User: The target is a bacterial VOC domain-containing protein.

Target sequence: MKLNHIHVGVCDLTAALEWLDRVWKLKPQFHNERMATISFGSFILILDAAEVDSPATIGFESDDCDRDFKAVLERGAVALESPGNKAWGARAAYIQGPGKLKFEIEGPLG

Starting nanobody binder: DVQLVESGGGLVQPGGSLRLSCAASESIAHIFLMAWYRQGPGEQRELVAVIISNGDSGYADSVKGRFTISRDNAKNMVYLLMSNLRPEDTAVYYCNRNNQGPWGQGTQVTVSS

In silico complex, binder last:
């Protein structure tokens, strides 16, 4: 599995984008009123407009979501959501990480 | 790594249209972001269009209203429909998943008056 994206909900997307531009000189590749993407080369930061700020979710790209989900559960991960086909055309699963971190495993449809 | 092969470029008159294709060696359905870039002579590579997994798209101001990006996950294809082409659209066009390698050879688009 390879780190692909980090996903964060923010209550004020415009302010978040302005902060990133001011502090880090980072501009989005894509943005609209609901979301933005910022490239860090090897991964994408995804910001979603949300009612409240949310904890980060760390997204891994997988060749086989079900296989990798099973493997992490065997190593003691606590499942948040079992593998399922998503409306956006991927198969994804979610596990609880340390603290408030969440992890996503995402790959081709099953 | 997914291999991406661009095609569909050519010589076209101003005001003409072309459709570029990007063929992927394996499934792209799970790839959150696919994009088209272009590089003109002596210029840096620039983002032209982006499409994300839910079908939303974005465009550089210079091509907005003239170019349309789309993806066909069943065929592992990304397309760039270019209309009302101008001489300044002359470039090598590349598709990529996040502005990072590997880059393909690209496809040359030449718009000459």
């Amino acid at each position: 599995m390879k780190l692909n994206h980090i996903h964060v909900g923010v209550c004020d997307l415009t302010a978040a984008l302005e902060w990133l531009d001011r502090v880090w000189k980072l501009k989005p590749q894509f943005h609209n009123e609901r979301m933005a993407t910022i490239s860090f080369g090897s991964f994408i930061l995804i910001l979603d407009a949300a009612e409240v700020d949310s904890p980060a979710t760390i997204g891994f790209e997988s060749d086989d979501c079900d296989r990798d989900f099973k493997a992490v559960l065997e190593r003691g991960a606590v499942a948040l959501e079992s593998p399922g086909n998503k409306a956006w055309g991927a198969r994804a699963a979610y596990i609880q990480g340390p603290g408030k971190l969440k992890f996503e495993i995402e790959g081709p449809l099953g | 790594d997914v291999q991406l092969v661009e095609s569909g470029g050519g010589l076209v008159q101003p005001g003409g249209s072309l459709r570029l294709s990007c063929a992927a060696s394996e499934s792209i359905a799970h790839i959150f972001l696919m994009a088209w870039y272009r590089q003109g002579p002596g210029e840096q590579r620039e983002l032209v269009a982006v499409i994300i997994s839910n079908g939303d798209s974005g465009y550089a101001d210079s091509v907005k209203g003239r170019f349309t990006i789309s993806r066909d996950n069943a065929k592992n294809m990304v397309y760039l429909l270019m209309s009302n082409l101008r001489p300044e659209d002359t470039a090598v066009y590349y598709c990529n998943r996040n502005n990072q390698g590997p880059w393909g050879q690209g496809t040359q688009v030449t718009v000459s008056s």

Advisor: The structures and binding effects described here, however plausible, are computed predictions rather than measurements.

User: With each chain numbered sequentially, the first trial gives the binder serine in place of both Ala29 and Gly58. Is it predicted to bind less well than the start?

Advisor: No, better binding is predicted, making this the running best. In CDR1, Ser29 hydrogen-bonds to the backbone of target Gly89, which alanine only grazes. In CDR2, Ser58 rests against target Phe30, which glycine hardly reaches. Either small addition could account for the gain.

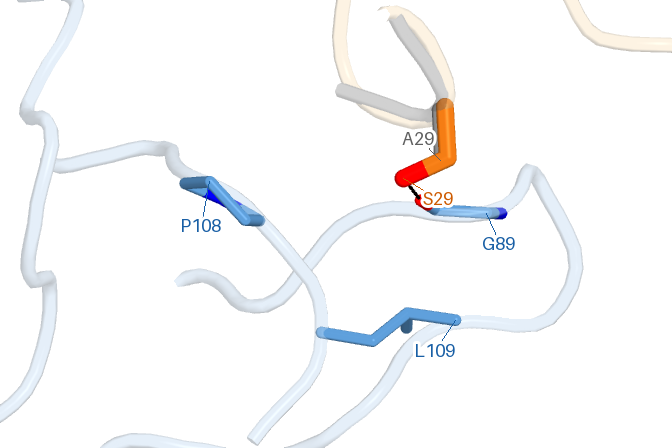
Serine in place of Ala29 near target Gly89, Pro108 and Leu109, with the old side chain gray, the new orange and target residues blue. In every panel, a dashed line is a polar contact in that particular model; a bond that most other predictions lack is treated as absent in the text.

User: Explain what arginine in place of Ser53 and glutamate in place of Asp56 do to binding.

Advisor: They enhance predicted binding, and both CDR2 mutations are kept. Where serine only brushes target Trp88, Arg53 lies against it and forms a salt bridge with target Glu106. Glu56 retains aspartate's contacts with target Phe30 and Asn32 and restores a salt bridge to target Arg34 seen in the starting design. Both longer side chains seem suited to reaching opposite charges.

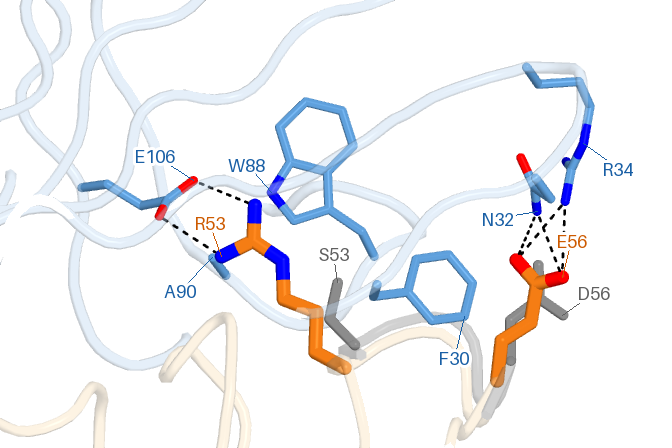
Arginine in place of Ser53 and glutamate in place of Asp56, with target Phe30, Arg34, Trp88 and Glu106.

User: Judge glycine in place of His30 with lysine in place of Arg53: does binding drop?

Advisor: Yes, predicted binding drops sharply, so the running best stands. No reliable bound structure emerges to explain it. Glycine removes the ring that sits against target Glu61, Ala90, Gly107 and Pro108, a plausible cost, though lysine may also serve less well beside target Trp88 and Glu106.

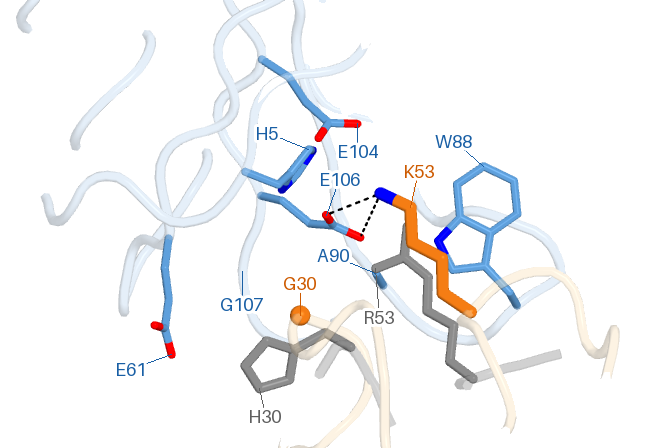
Glycine in place of His30 and lysine in place of Arg53, with target Glu61, Trp88 and Glu106.

User: What verdict would you give tyrosine in place of His30, with valine in place of both Arg53 and Ser58?

Advisor: Unfavourable; modelled binding goes down, and none is kept. Tyr30 preserves histidine's packing and hydrogen-bonds to target Glu61. Val53 still meets target Trp88 but cannot pair with Glu106, while Val58 trades a hydrogen bond to the target's Gln29 backbone for contact with Phe30. Binder Asn98 also loses hydrogen bonds, so the polar losses may outweigh the gains.

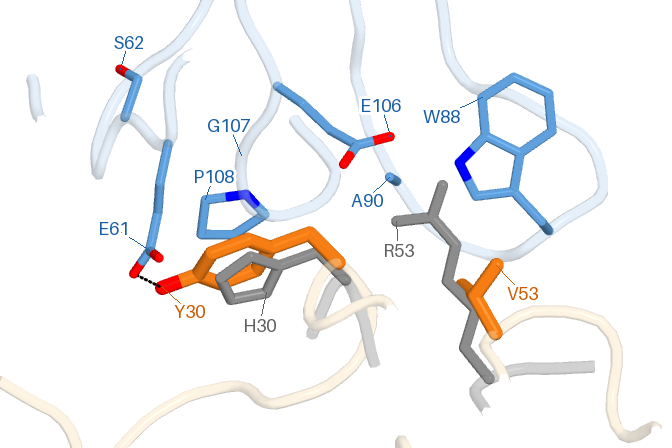
Tyrosine in place of His30 and valine in place of Arg53, with target Glu61, Trp88 and Glu106.

User: Is the binder improved by leucine in place of Phe32 and lysine in place of Arg97?

Advisor: It appears not; predicted binding is about the same, and the running best stays. In CDR1, Leu32 keeps target Ile46 and exchanges Met35 and Thr37 for Ile44. In CDR3, Lys97 maintains the salt bridge to target Glu61 but sits near the like-charged target Lys2. Conserving hydrophobicity and charge may explain the even result.

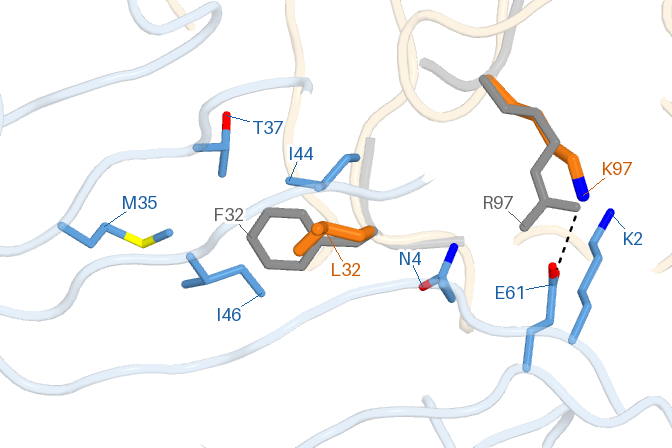
Leucine in place of Phe32 and lysine in place of Arg97, with target Lys2, Ile44, Ile46 and Glu61.

User: Say whether isoleucine in place of Leu33, alanine in place of Ser58 and leucine in place of Asn99 raise binding.

Advisor: They are predicted to, and all join the running best. In CDR3, Leu99 settles against target Gln29, Ser39 and Ile44, where asparagine makes only glancing contact. Ile33 shifts from target Gln29 and Ile44 to Thr37, and Ala58 gives up serine's hydrogen bond. Added nonpolar packing may be the benefit, though no mutation is tested alone.

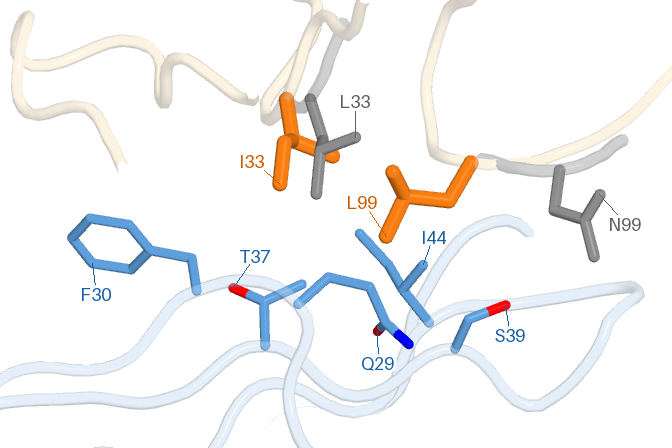
Leucine in place of Asn99 and isoleucine in place of Leu33, with target Gln29, Thr37, Ser39 and Ile44.

User: Would the binder be expected to bind less well with tyrosine in place of Phe32 and arginine in place of Ile52?

Advisor: Yes, weaker binding is predicted, and both are set aside. Arg52, in CDR2, touches target Phe30 as isoleucine does and adds Met35, but brings positive charge close to target Arg34. Tyr32 loses target Met35 and carries a hydroxyl toward a largely nonpolar patch. Either mismatch could be responsible.

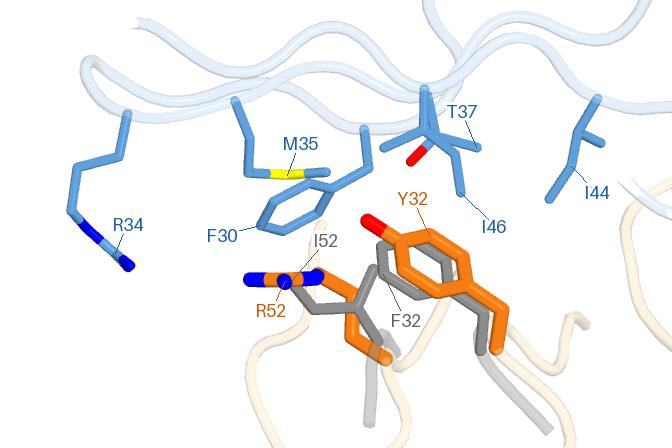
Tyrosine in place of Phe32 and arginine in place of Ile52, with target Phe30, Arg34, Met35 and Ile46.

User: Explain what asparagine in place of His30 does.

Advisor: It impairs predicted binding, so histidine stays. Asparagine still fits against target Ala90, Gly107 and Pro108, but the hydrogen bonds to target Glu61 and the Gly89 backbone disappear, as does binder Ser29's bond to that backbone. This lone mutation suggests that histidine helps position the surrounding loop.

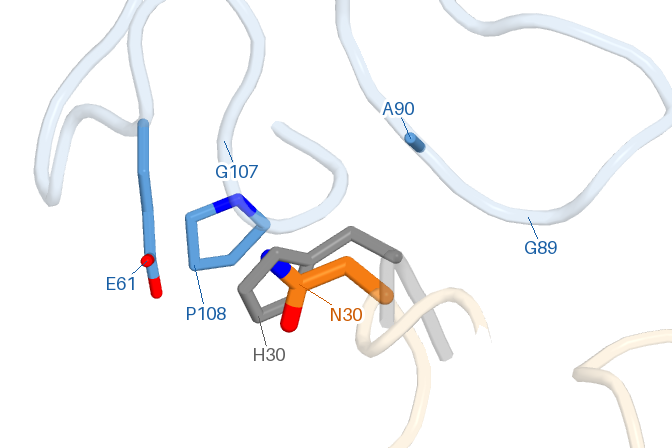
Asparagine in place of His30, with target Glu61, Gly89, Ala90 and Pro108.

User: Judge valine in place of Phe32 with glutamate in place of Ala58: does binding drop?

Advisor: No, predicted binding climbs, giving a new running best. Val32 lets go of target Met35 and Thr37 but holds Ile44 and Ile46, so an aromatic ring seems unnecessary. Glu58 lies along target Phe30, which alanine scarcely reaches, perhaps using the nonpolar stem of its side chain.

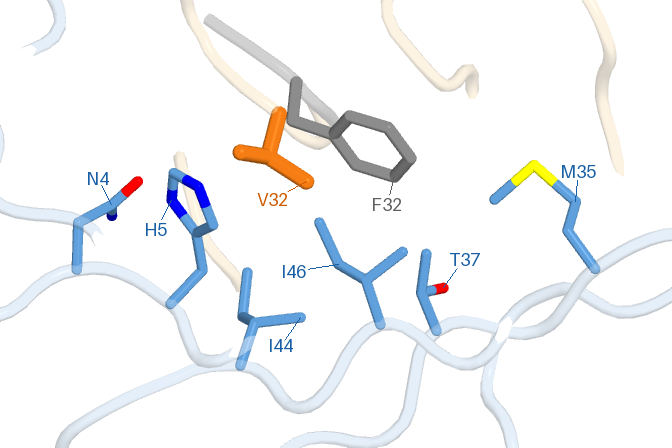
Valine in place of Phe32, with target Met35, Thr37, Ile44 and Ile46.

User: What verdict would you give alanine in place of Ser29, phenylalanine in place of Val32 and glycine in place of Gln100?

Advisor: Unfavourable; computed binding goes down, and none is kept. Ala29 cannot make serine's hydrogen bond to target Gly89. Phe32 regains target Met35 and Thr37 but loses Ile44, and CDR3 position 100 only skims the target either way. The lost hydrogen bond would fit the first trial, but it is not isolated here.

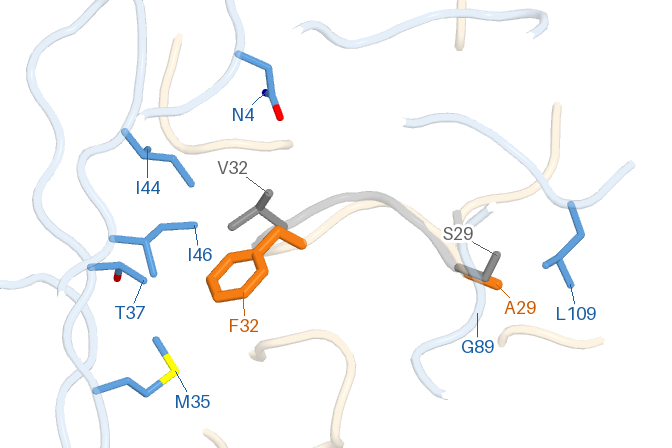
Phenylalanine in place of Val32 and alanine in place of Ser29, with target Met35, Ile44, Ile46 and Gly89.

User: Is the binder improved by arginine in place of Ser27 and leucine in place of Glu56?

Advisor: It appears not; predicted binding worsens greatly, and both are discarded. The complex is too uncertain to show new contacts. Leucine cannot reproduce glutamate's hydrogen bond to target Asn32 or complement Arg34, while arginine in CDR1 might crowd target Pro108, which serine just brushes.

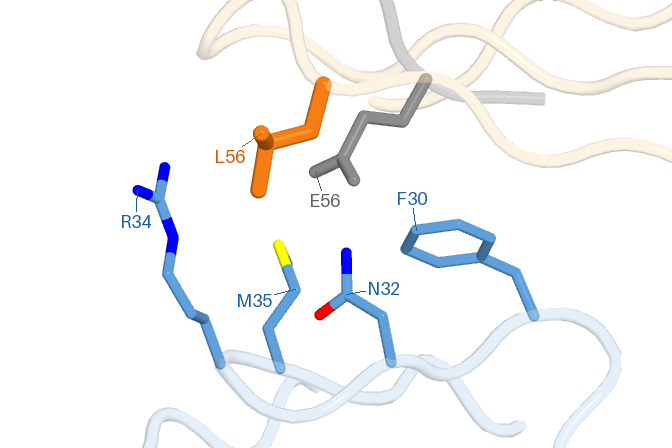
Leucine in place of Glu56, with target Phe30, Asn32 and Arg34.

User: Say whether serine in place of Ile31 raises binding.

Advisor: It does in the prediction, and it is carried forward. Neither residue at this CDR1 position touches the target consistently, so direct contacts do not explain the gain. The effect may be indirect: binder Val50 now meets target Phe30, and binder Gln100 hydrogen-bonds to the backbone of target Ser42.

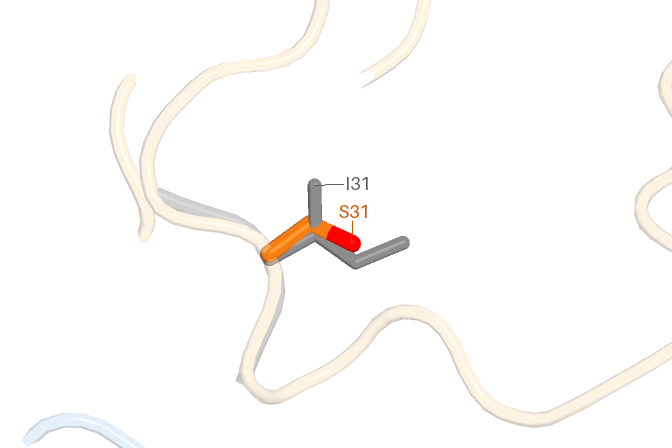
Serine in place of Ile31, with no target residue close enough to draw.

User: Would a variant with glycine in place of Ile52 and isoleucine in place of Leu99 be expected to bind less well?

Advisor: Yes, far weaker binding is predicted, and the running best holds. Without a dependable bound structure, the cause is conjecture. Glycine removes the side chain covering target Phe30 and Met35 and may loosen CDR2. Isoleucine branches nearer the backbone than leucine and may fit target Gln29 and Ser39 less well.

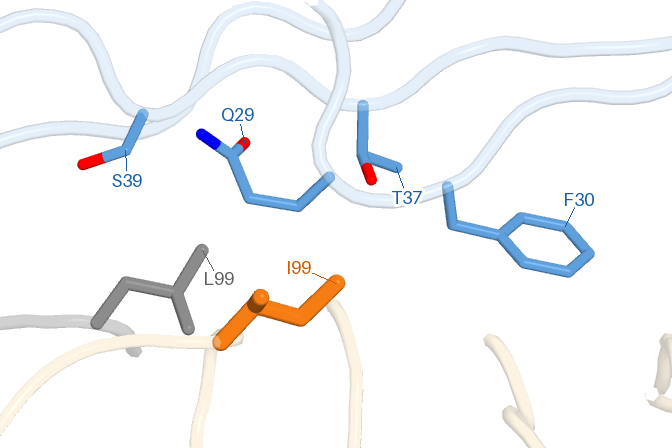
Isoleucine in place of Leu99, with target Gln29, Phe30, Thr37 and Ser39.

User: Explain what asparagine in place of Ser57 does.

Advisor: It leaves modelled binding essentially unchanged, so serine stays. Both residues only graze target Phe30, suggesting that this CDR2 side chain contributes little.

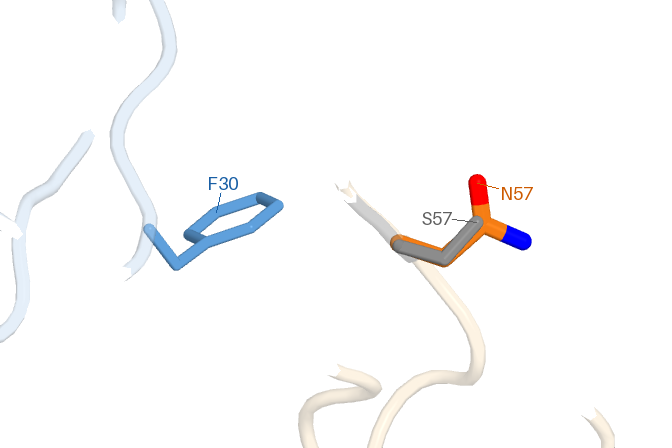
Asparagine in place of Ser57, with target Phe30.

User: Judge glycine in place of His30 with phenylalanine in place of Arg97: does binding drop?

Advisor: Yes, predicted binding drops steeply, and neither is kept. The binder has no trustworthy placement on the target. In the running best, His30 hydrogen-bonds to target Glu61 and Arg97 forms a salt bridge with it. Neither new side chain can do so, which probably leaves that acid without its partners, besides sacrificing histidine's packing.

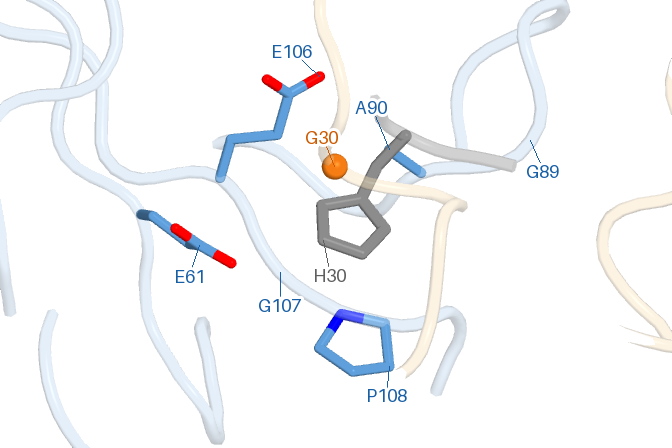
Glycine in place of His30, with target Glu61, Ala90, Gly107 and Pro108.

User: What verdict would you give lysine in place of Arg53 and glycine in place of Glu58?

Advisor: Strongly unfavourable; predicted binding falls a long way, and the running best remains. Lys53 keeps arginine's contact with target Trp88 and its salt bridge to Glu106. Gly58 loses the packing against target Phe30 and a hydrogen bond to the target's His31 backbone. That points toward position 58, but both trials containing Lys53 fare very badly, so lysine may share the blame.

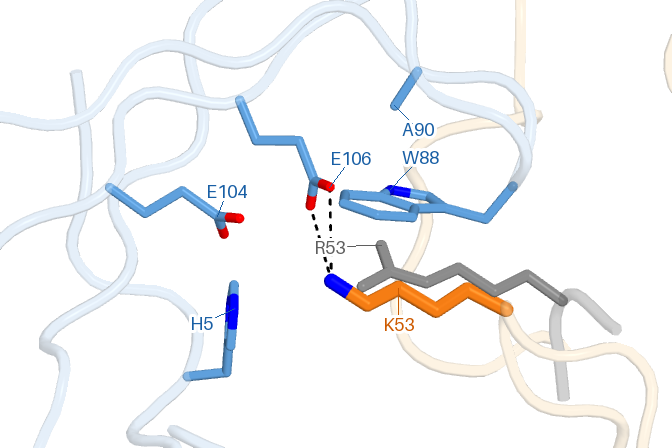
Lysine in place of Arg53, with target Trp88, Glu104 and Glu106.

User: Which design is best overall?

Advisor: The one completed by serine in place of Ile31, which is predicted to bind far better than the start. It also carries Ser29, Val32, Ile33, Arg53, Glu56, Glu58 and Leu99.

Its sequence: DVQLVESGGGLVQPGGSLRLSCAASESISHSVIMAWYRQGPGEQRELVAVIIRNGESEYADSVKGRFTISRDNAKNMVYLLMSNLRPEDTAVYYCNRNLQGPWGQGTQVTVSS

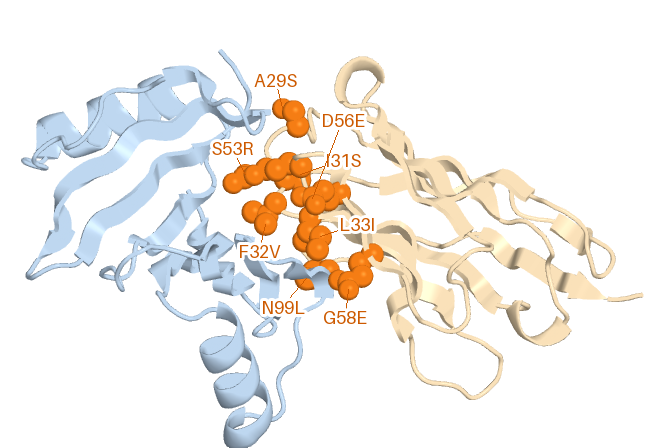
The final complex, with the target pale blue, the binder pale orange and side chains that differ from the start as orange spheres.

User: What does this target want from a binder?

Advisor: The predictions favour matched charges around nonpolar packing. Binder His30 and Arg97 engage target Glu61, binder Arg53 meets target Trp88 and Glu106, and binder Glu56 complements target Asn32 and Arg34. Binder Ser29 offers a small hydrogen-bonding side chain to the target's Gly89 backbone.

For packing, they favour binder Val50, Ile52 and Glu58 around target Phe30, a hydrophobic residue such as Val32 against target Ile44 and Ile46, and binder Leu99 against target Gln29 and Ser39. Away from direct contact, serine is preferred to isoleucine at binder position 31.

They disfavour replacing binder His30, glycine at 52 or 58, removing the charges at 53, 56 or 97, and placing positive charge beside target Arg34. Most of these preferences come from combined mutations, so individual contributions remain inferences.